Tuning a nanobody against a bacterial DUF488 protein

The target, a DUF488 domain-containing protein: MSREARIRVARIYDDVEPDDGQRVLVDRIWPRGIRKDDPRVGIWCKGVAPSTELRQWYHHQPERFDEFAARYEAELSGSAALAELHTLAQGGVVTLVTATREVAGSHVAVLANLLKAR

The starting nanobody: QVQLVESGGGVVQPGRSLRLSCAASGFISSIYQMGWYRQAPGKQRELVASILIKNGNTNYADSVKGRFTISRDNSKNTMYLQMNSLKPEDTAVYYCATIYNLDDNLRVYWGQGTQVTVSS

Predicted structure:
Amino acid sequence: MSREARIRVARIYDDVEPDDGQRVLVDRIWPRGIRKDDPRVGIWCKGVAPSTELRQWYHHQPERFDEFAARYEAELSGSAALAELHTLAQGGVVTLVTATREVAGSHVAVLANLLKAR
Amino acid sequence: QVQLVESGGGVVQPGRSLRLSCAASGFISSIYQMGWYRQAPGKQRELVASILIKNGNTNYADSVKGRFTISRDNSKNTMYLQMNSLKPEDTAVYYCATIYNLDDNLRVYWGQGTQVTVSS
């Protein structure tokens, strides 16, 4: 199975898809309106989420995305949480899940690219 | 707490077979995946084979597909890797691993490793 077929992305509020494999919530803050036993969450891996400082600085401003991605990658350098998520993704399809509305301009896009490159 | 003990490594000639075992003990609720990984000198650790606990689906690295088979004995909490048609490039330390959830994060527990050396 190719590396690109192993990493999917989704919003937490969208329906679970049959091909999602292992869903992993990668937000630091628990999503609004989602019960703790909601099957859409899968595993919560909050340790890979951007720091609160970085998230607040970015504030979803698309013109800042390149700098956000670089700073986020720096935060993840040497991260045990990223290494553990990468280990899971080597073993099968992983769907990275976020409450963020604009997935393509979010930490999930950065994280997906990092996992695919490995 | 989970403990993983690998066994079955050794020195063999190319084309021969080995069977690795990984015995898991301790409390192991919330396990999502078990697998075998290997690390050759100067290289990063890489997946060899994995089993998803929920449904038993397996995944293999392309370099071992067709030669290696992962399996599990649920009654003994033991995982195996049958390694056939071994090549010098299979030389590495082999680790078994479990992936589980603790404190709202993923965790990987690694065994201590067992050496496999394939040389003439």

The site on the target combined a helical stretch carrying E84, L85, T87, L88, Q90 and G91, the loop just after it, a second loop around I43, W44 and C45 leading into K46 and G47, and Q22 on a strand. Residues are numbered sequentially along each chain, not by an antibody scheme.

All structures and outcomes here were computed, and none was confirmed by experiment. Each step made one change to the reference, meaning the best design so far, beginning with the starting nanobody.

Step 1. R107F pushed predicted binding sharply downward. The arginine, in the binder's CDR3, only grazed target E84, yet with phenylalanine the binder could not be placed reliably. Losing a positive charge near that glutamate may have mattered.

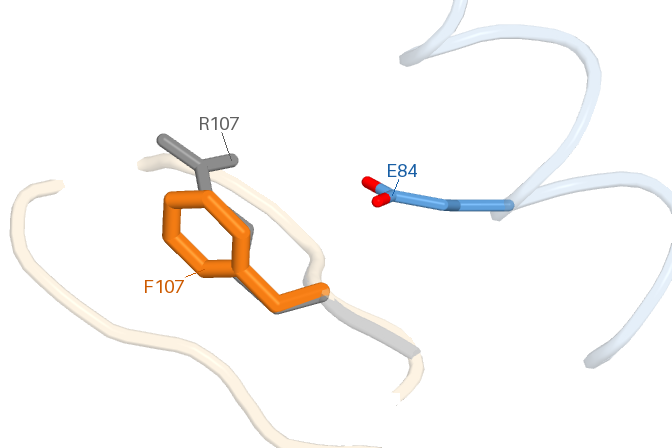
R107F beside target E84, with the old side chain in gray, the new one in orange and target residues in blue. Each close-up shows one of several predicted models, with close polar atoms joined by dashes; the text follows the consensus of the predictions, so the two can differ.

Step 2. When the binder carried N105F, its predicted affinity fell steeply. This CDR3 asparagine had hydrogen-bonded to the backbone of target G47, which a phenylalanine side chain cannot do. That is a plausible cause, though the variant gave no trustworthy complex to inspect.

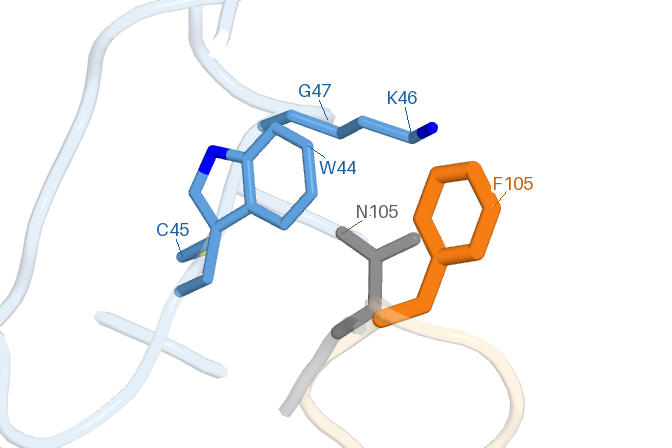
N105F with target W44, C45, K46 and G47.

Step 3. The sequence containing R107Y was predicted to bind far more loosely. Tyrosine replaced the arginine near target E84 and, like phenylalanine, left the binding geometry uncertain. A neutral ring seemed unsuitable here, with or without a hydroxyl.

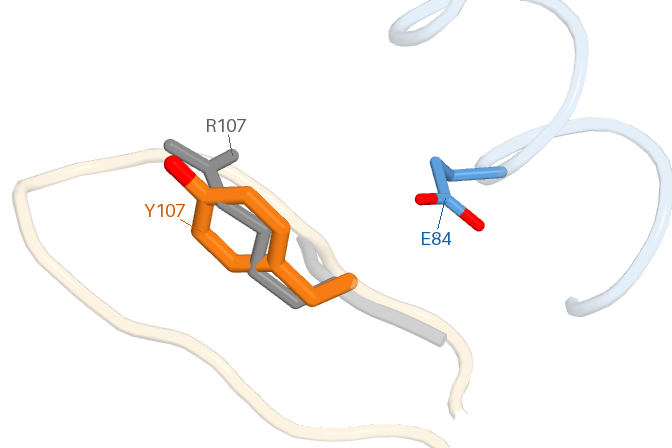
R107Y beside target E84.

Step 4. Modelled binding with L106V improved, and this became the reference. In CDR3, leucine had rested against target I43, C45, E84, L85 and L88, while valine kept C45, E84 and L85. Elsewhere, binder Y32, Q33 and N101 gained contact with target Q22, L88 and I43, respectively. The smaller side chain may have let the surrounding loops settle closer.

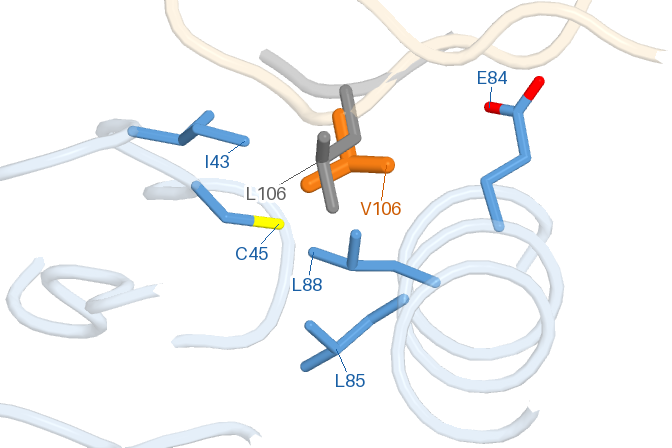
L106V among target I43, C45, E84, L85 and L88.

Step 5. The V106K form was predicted to grip the target far less tightly. Valine had nestled against target C45, E84 and L85, whereas lysine yielded no dependable arrangement. A long, charged side chain probably fitted poorly in this largely nonpolar patch, despite the nearby glutamate.

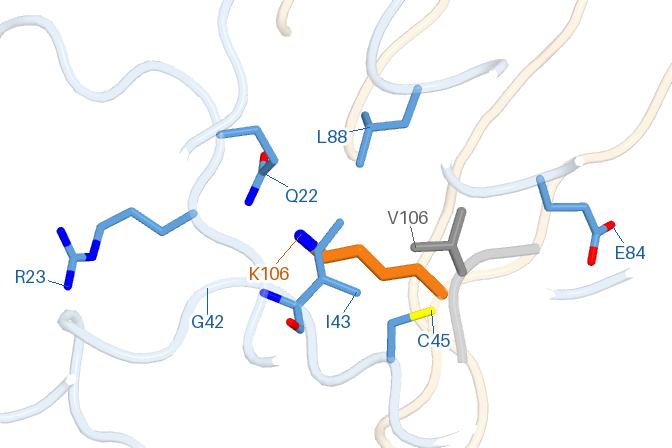
V106K laid onto the earlier design's pose, with target residues including I43, C45, E84 and L88.

Step 6. R107K pushed predicted binding upward and was carried forward. By now the binder's arginine formed a salt bridge with target E84, and lysine did the same. Keeping the charge may explain why lysine was tolerated where the aromatics were not, but the contacts did not show why it beat arginine.

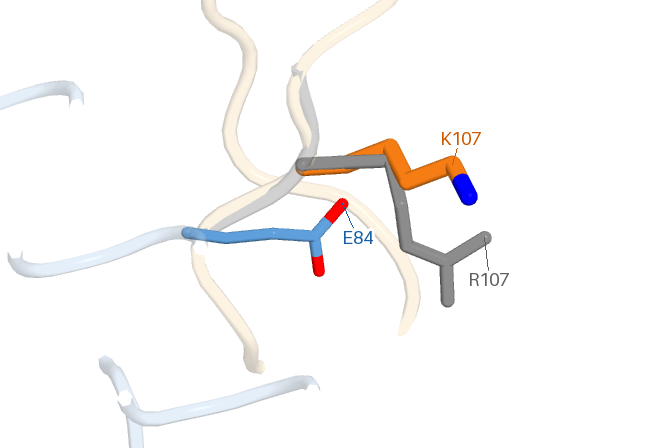
R107K beside target E84.

Step 7. With S50I in the binder, expected affinity fell. The CDR2 serine had hydrogen-bonded to the backbone of target G91, while isoleucine merely leaned on that residue. Binder Q33 also lost its contacts with target L88 and G91, including a hydrogen bond to the L88 backbone. Nonpolar bulk apparently disrupted a small polar network.

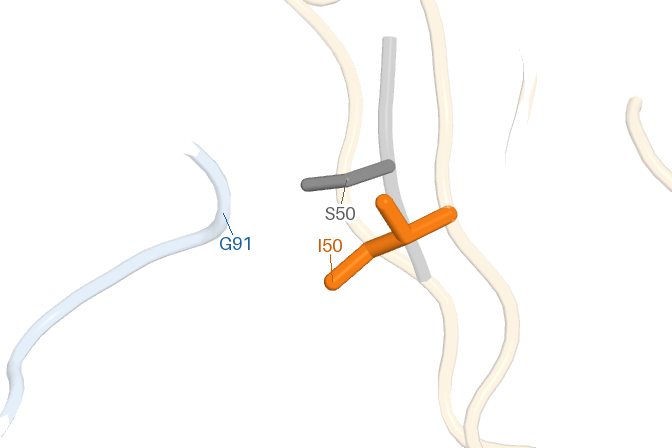
S50I beside target G91.

Step 8. The sequence containing V106L bound far more loosely in the prediction. Restoring leucine added contact with target I43 but gave up L85. Binder K107 lost its salt bridge to target E84, the backbone of binder V108 lost its hydrogen bond to the same glutamate, and binder Q33 lost its bond to the target L88 backbone. The extra bulk seemed to unseat its neighbors.

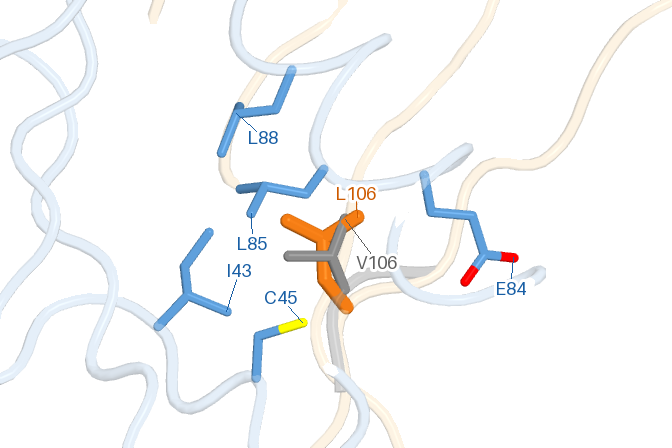
V106L among target I43, C45, E84, L85 and L88.

Step 9. Computed binding with D104I worsened greatly. Both side chains lay against target W44 and K46, but only the CDR3 aspartate had a salt bridge and a backbone-to-backbone hydrogen bond with K46. Contacts elsewhere shifted both ways, with binder Y32 gaining a hydrogen bond while Q33 and N59 lost theirs. The missing charge pair was a likely cause of the drop.

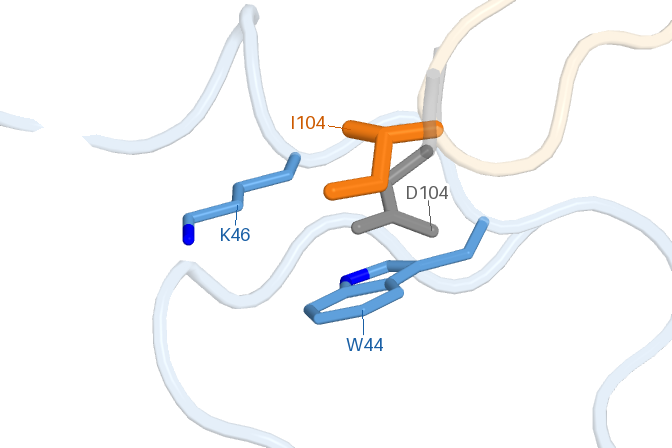
D104I with target W44 and K46.

Step 10. The L52R form was predicted to grip more tightly and became the reference. Leucine in CDR2 had scarcely reached target Q22. Arginine lay against target G92 and hydrogen-bonded to the backbones of L88, G92 and V93. Its long reach and hydrogen-bond donors suit the carbonyls exposed where a helix ends, which apparently outweighed losing the salt bridge from binder K107 to target E84.

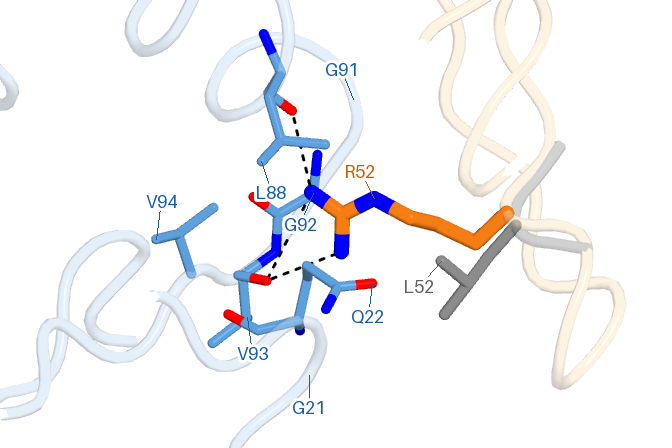
L52R with target residues including Q22, L88, G92 and V93.

Step 11. V108L drove predicted binding far down. Leucine still touched target E84 and T87, but this CDR3 position lost its backbone hydrogen bond to E84. Binder framework residue Y37 also left target T87 for Q90, suggesting that the longer side chain shifted the binder against the helix.

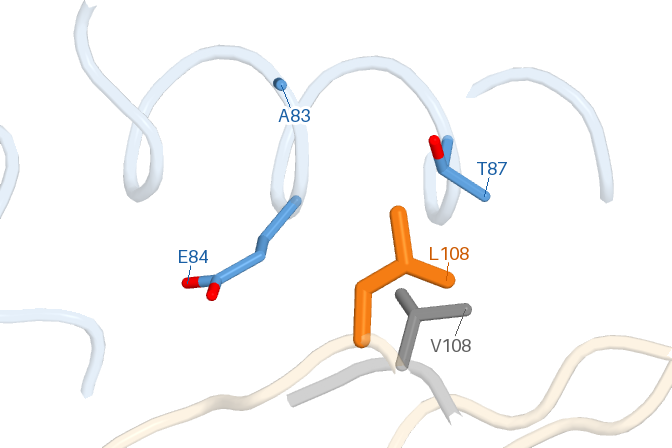
V108L with target A83, E84 and T87.

Step 12. When the binder carried I99Y, its computed affinity plunged. The CDR3 isoleucine had sat against target T87 and L88, and no reliable complex emerged with tyrosine. The ring may have been too large for that space.

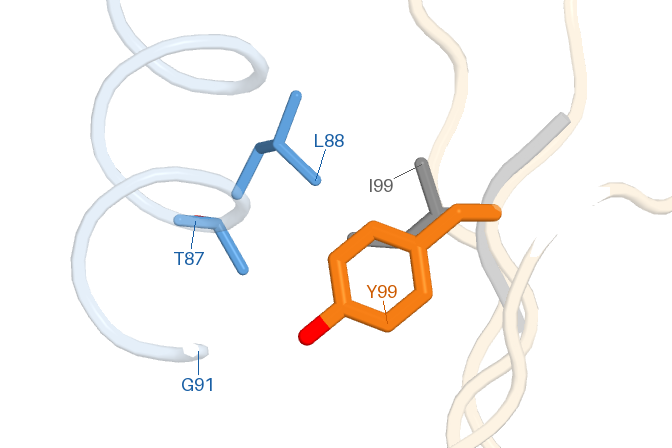
I99Y with target T87, L88 and G91.

Step 13. The sequence containing V106L, now alongside R52, was predicted to bind more loosely. Leucine kept valine's partners and added target I43, while binder Y60, D62 and K65 made a mix of favorable and like-charge contacts with target R3. As in step 8, however, the backbone of binder V108 lost its hydrogen bond to target E84, a recurring loss that may explain the preference for valine.

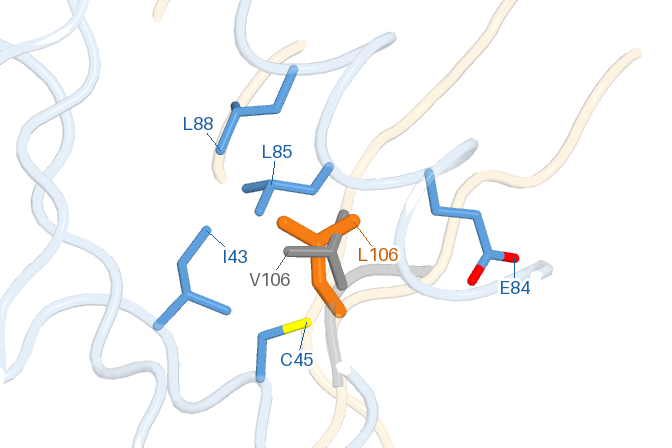
V106L with target I43, C45, E84, L85 and L88.

Step 14. Predicted binding with R52Y worsened sharply. Tyrosine touched target G21, Q22 and G92 and kept a hydrogen bond to the V93 backbone, but lacked arginine's bonds to L88 and G92. Binder N105 also lost its bond to the target K46 backbone. Broader packing seemed a poor substitute for these polar contacts.

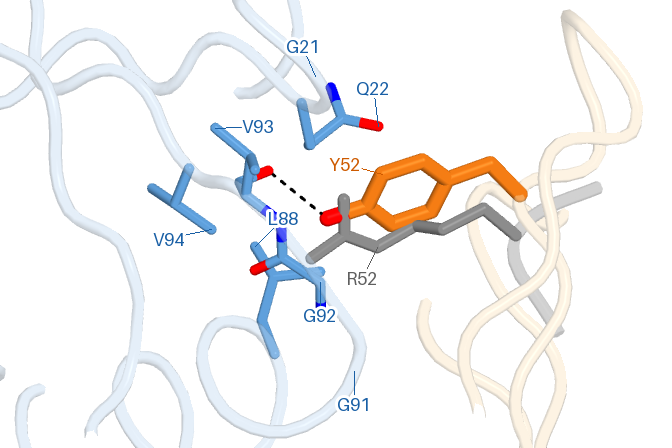
R52Y with target residues including G21, Q22, L88, G92 and V93.

Step 15. The R52N form had a far weaker modelled grip. Asparagine hydrogen-bonded to target Q22 but made none of arginine's bonds to the L88, G92 and V93 backbones. Though polar, it was probably too short to reach them.

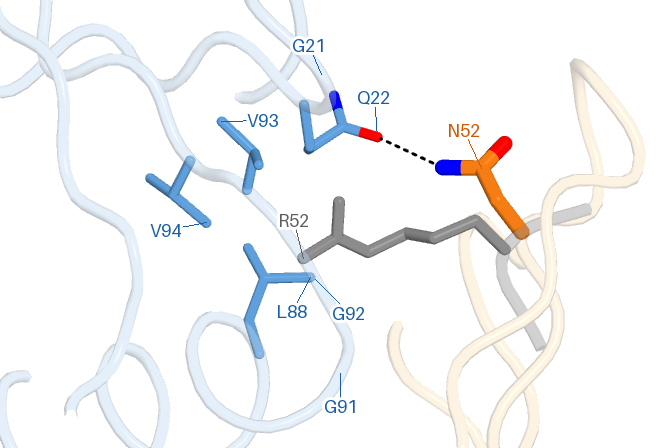
R52N with target residues including Q22, L88, G92 and V93.

Step 16. N59D left predicted binding basically where it was, and the reference stayed. The CDR2 asparagine had touched target G91 and hydrogen-bonded to the Q90 backbone. Aspartate instead formed salt bridges with target R3 and R6, while binder N105 lost its bond to target K46. Gains and losses appeared to cancel.

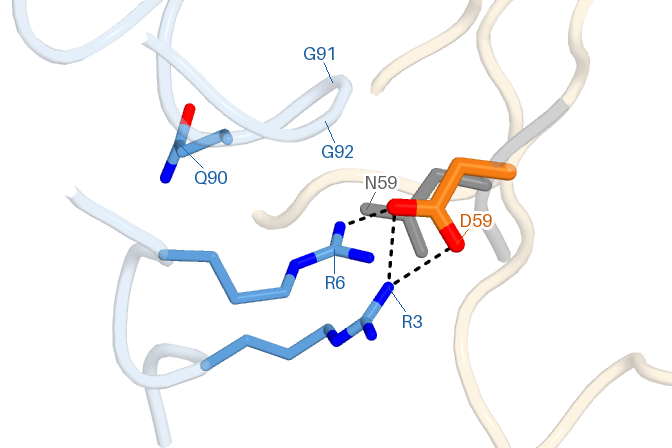
N59D with target R3, R6, Q90, G91 and G92.

Step 17. With Y32I, expected affinity held about steady, and the change was not kept. This CDR1 position retained target I43 and traded Q22 for L88, while binder N101 and N105 lost hydrogen bonds to the target W44 and K46 backbones. The new nonpolar contact may have offset those losses.

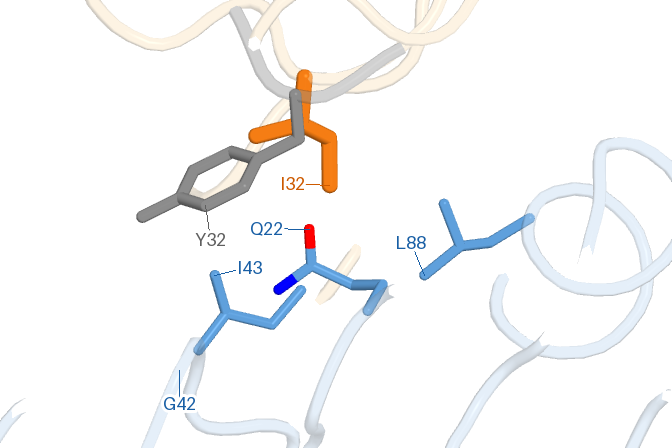
Y32I with target Q22, G42, I43 and L88.

Step 18. The sequence containing Q33L was computed to bind more loosely. In CDR1, leucine kept glutamine's contact with target L88 and added G91. However, binder R52 lost its hydrogen bonds to the target L88 and G92 backbones, so the extra packing probably came at a valuable neighbor's expense.

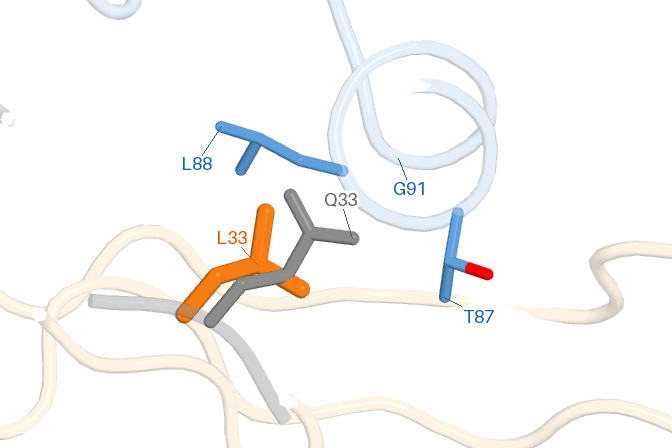
Q33L with target T87, L88 and G91.

The best design of the series was the reference from step 10, which carried L52R, L106V and R107K. Its predicted binding was far better than the start's, and its interface was modelled with confidence.

Its sequence: QVQLVESGGGVVQPGRSLRLSCAASGFISSIYQMGWYRQAPGKQRELVASIRIKNGNTNYADSVKGRFTISRDNSKNTMYLQMNSLKPEDTAVYYCATIYNLDDNVKVYWGQGTQVTVSS

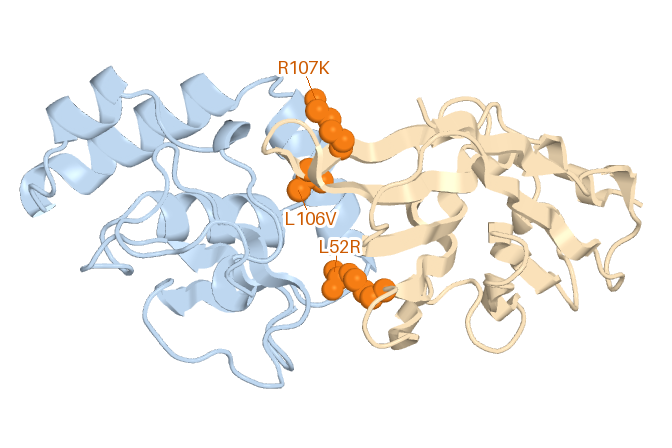
The whole final complex, with the target in pale blue, the binder in pale orange and side chains that differ from the start as orange spheres.

For this target, the predictions favored a binder with compact nonpolar side chains against the helix: I99 on target T87 and L88, V106 between the helix and target C45, and V108 on target E84 and T87. Binder framework residues Y37, L47 and W110 also met the helix, though they were never varied.

Around that core, the predictions favored specific polar groups on the binder. These were arginine at 52 to reach the backbone at the helix end, serine at 50 near target G91, aspartate at 104 to pair with target K46, and asparagine at 105 for the backbone around target G47. Position 107 did best with lysine, even though its salt bridge did not persist. Positions 32 and 59 each tolerated the one alternative tried.

The changes to avoid in the binder were extra bulk at 99, 106 or 108, lysine at 106, aromatic rings at 52, 105 or 107, a short side chain at 52, and nonpolar replacements at 33, 50 or 104. Added packing generally did not improve predicted binding when it cost hydrogen bonds involving either chain's backbone.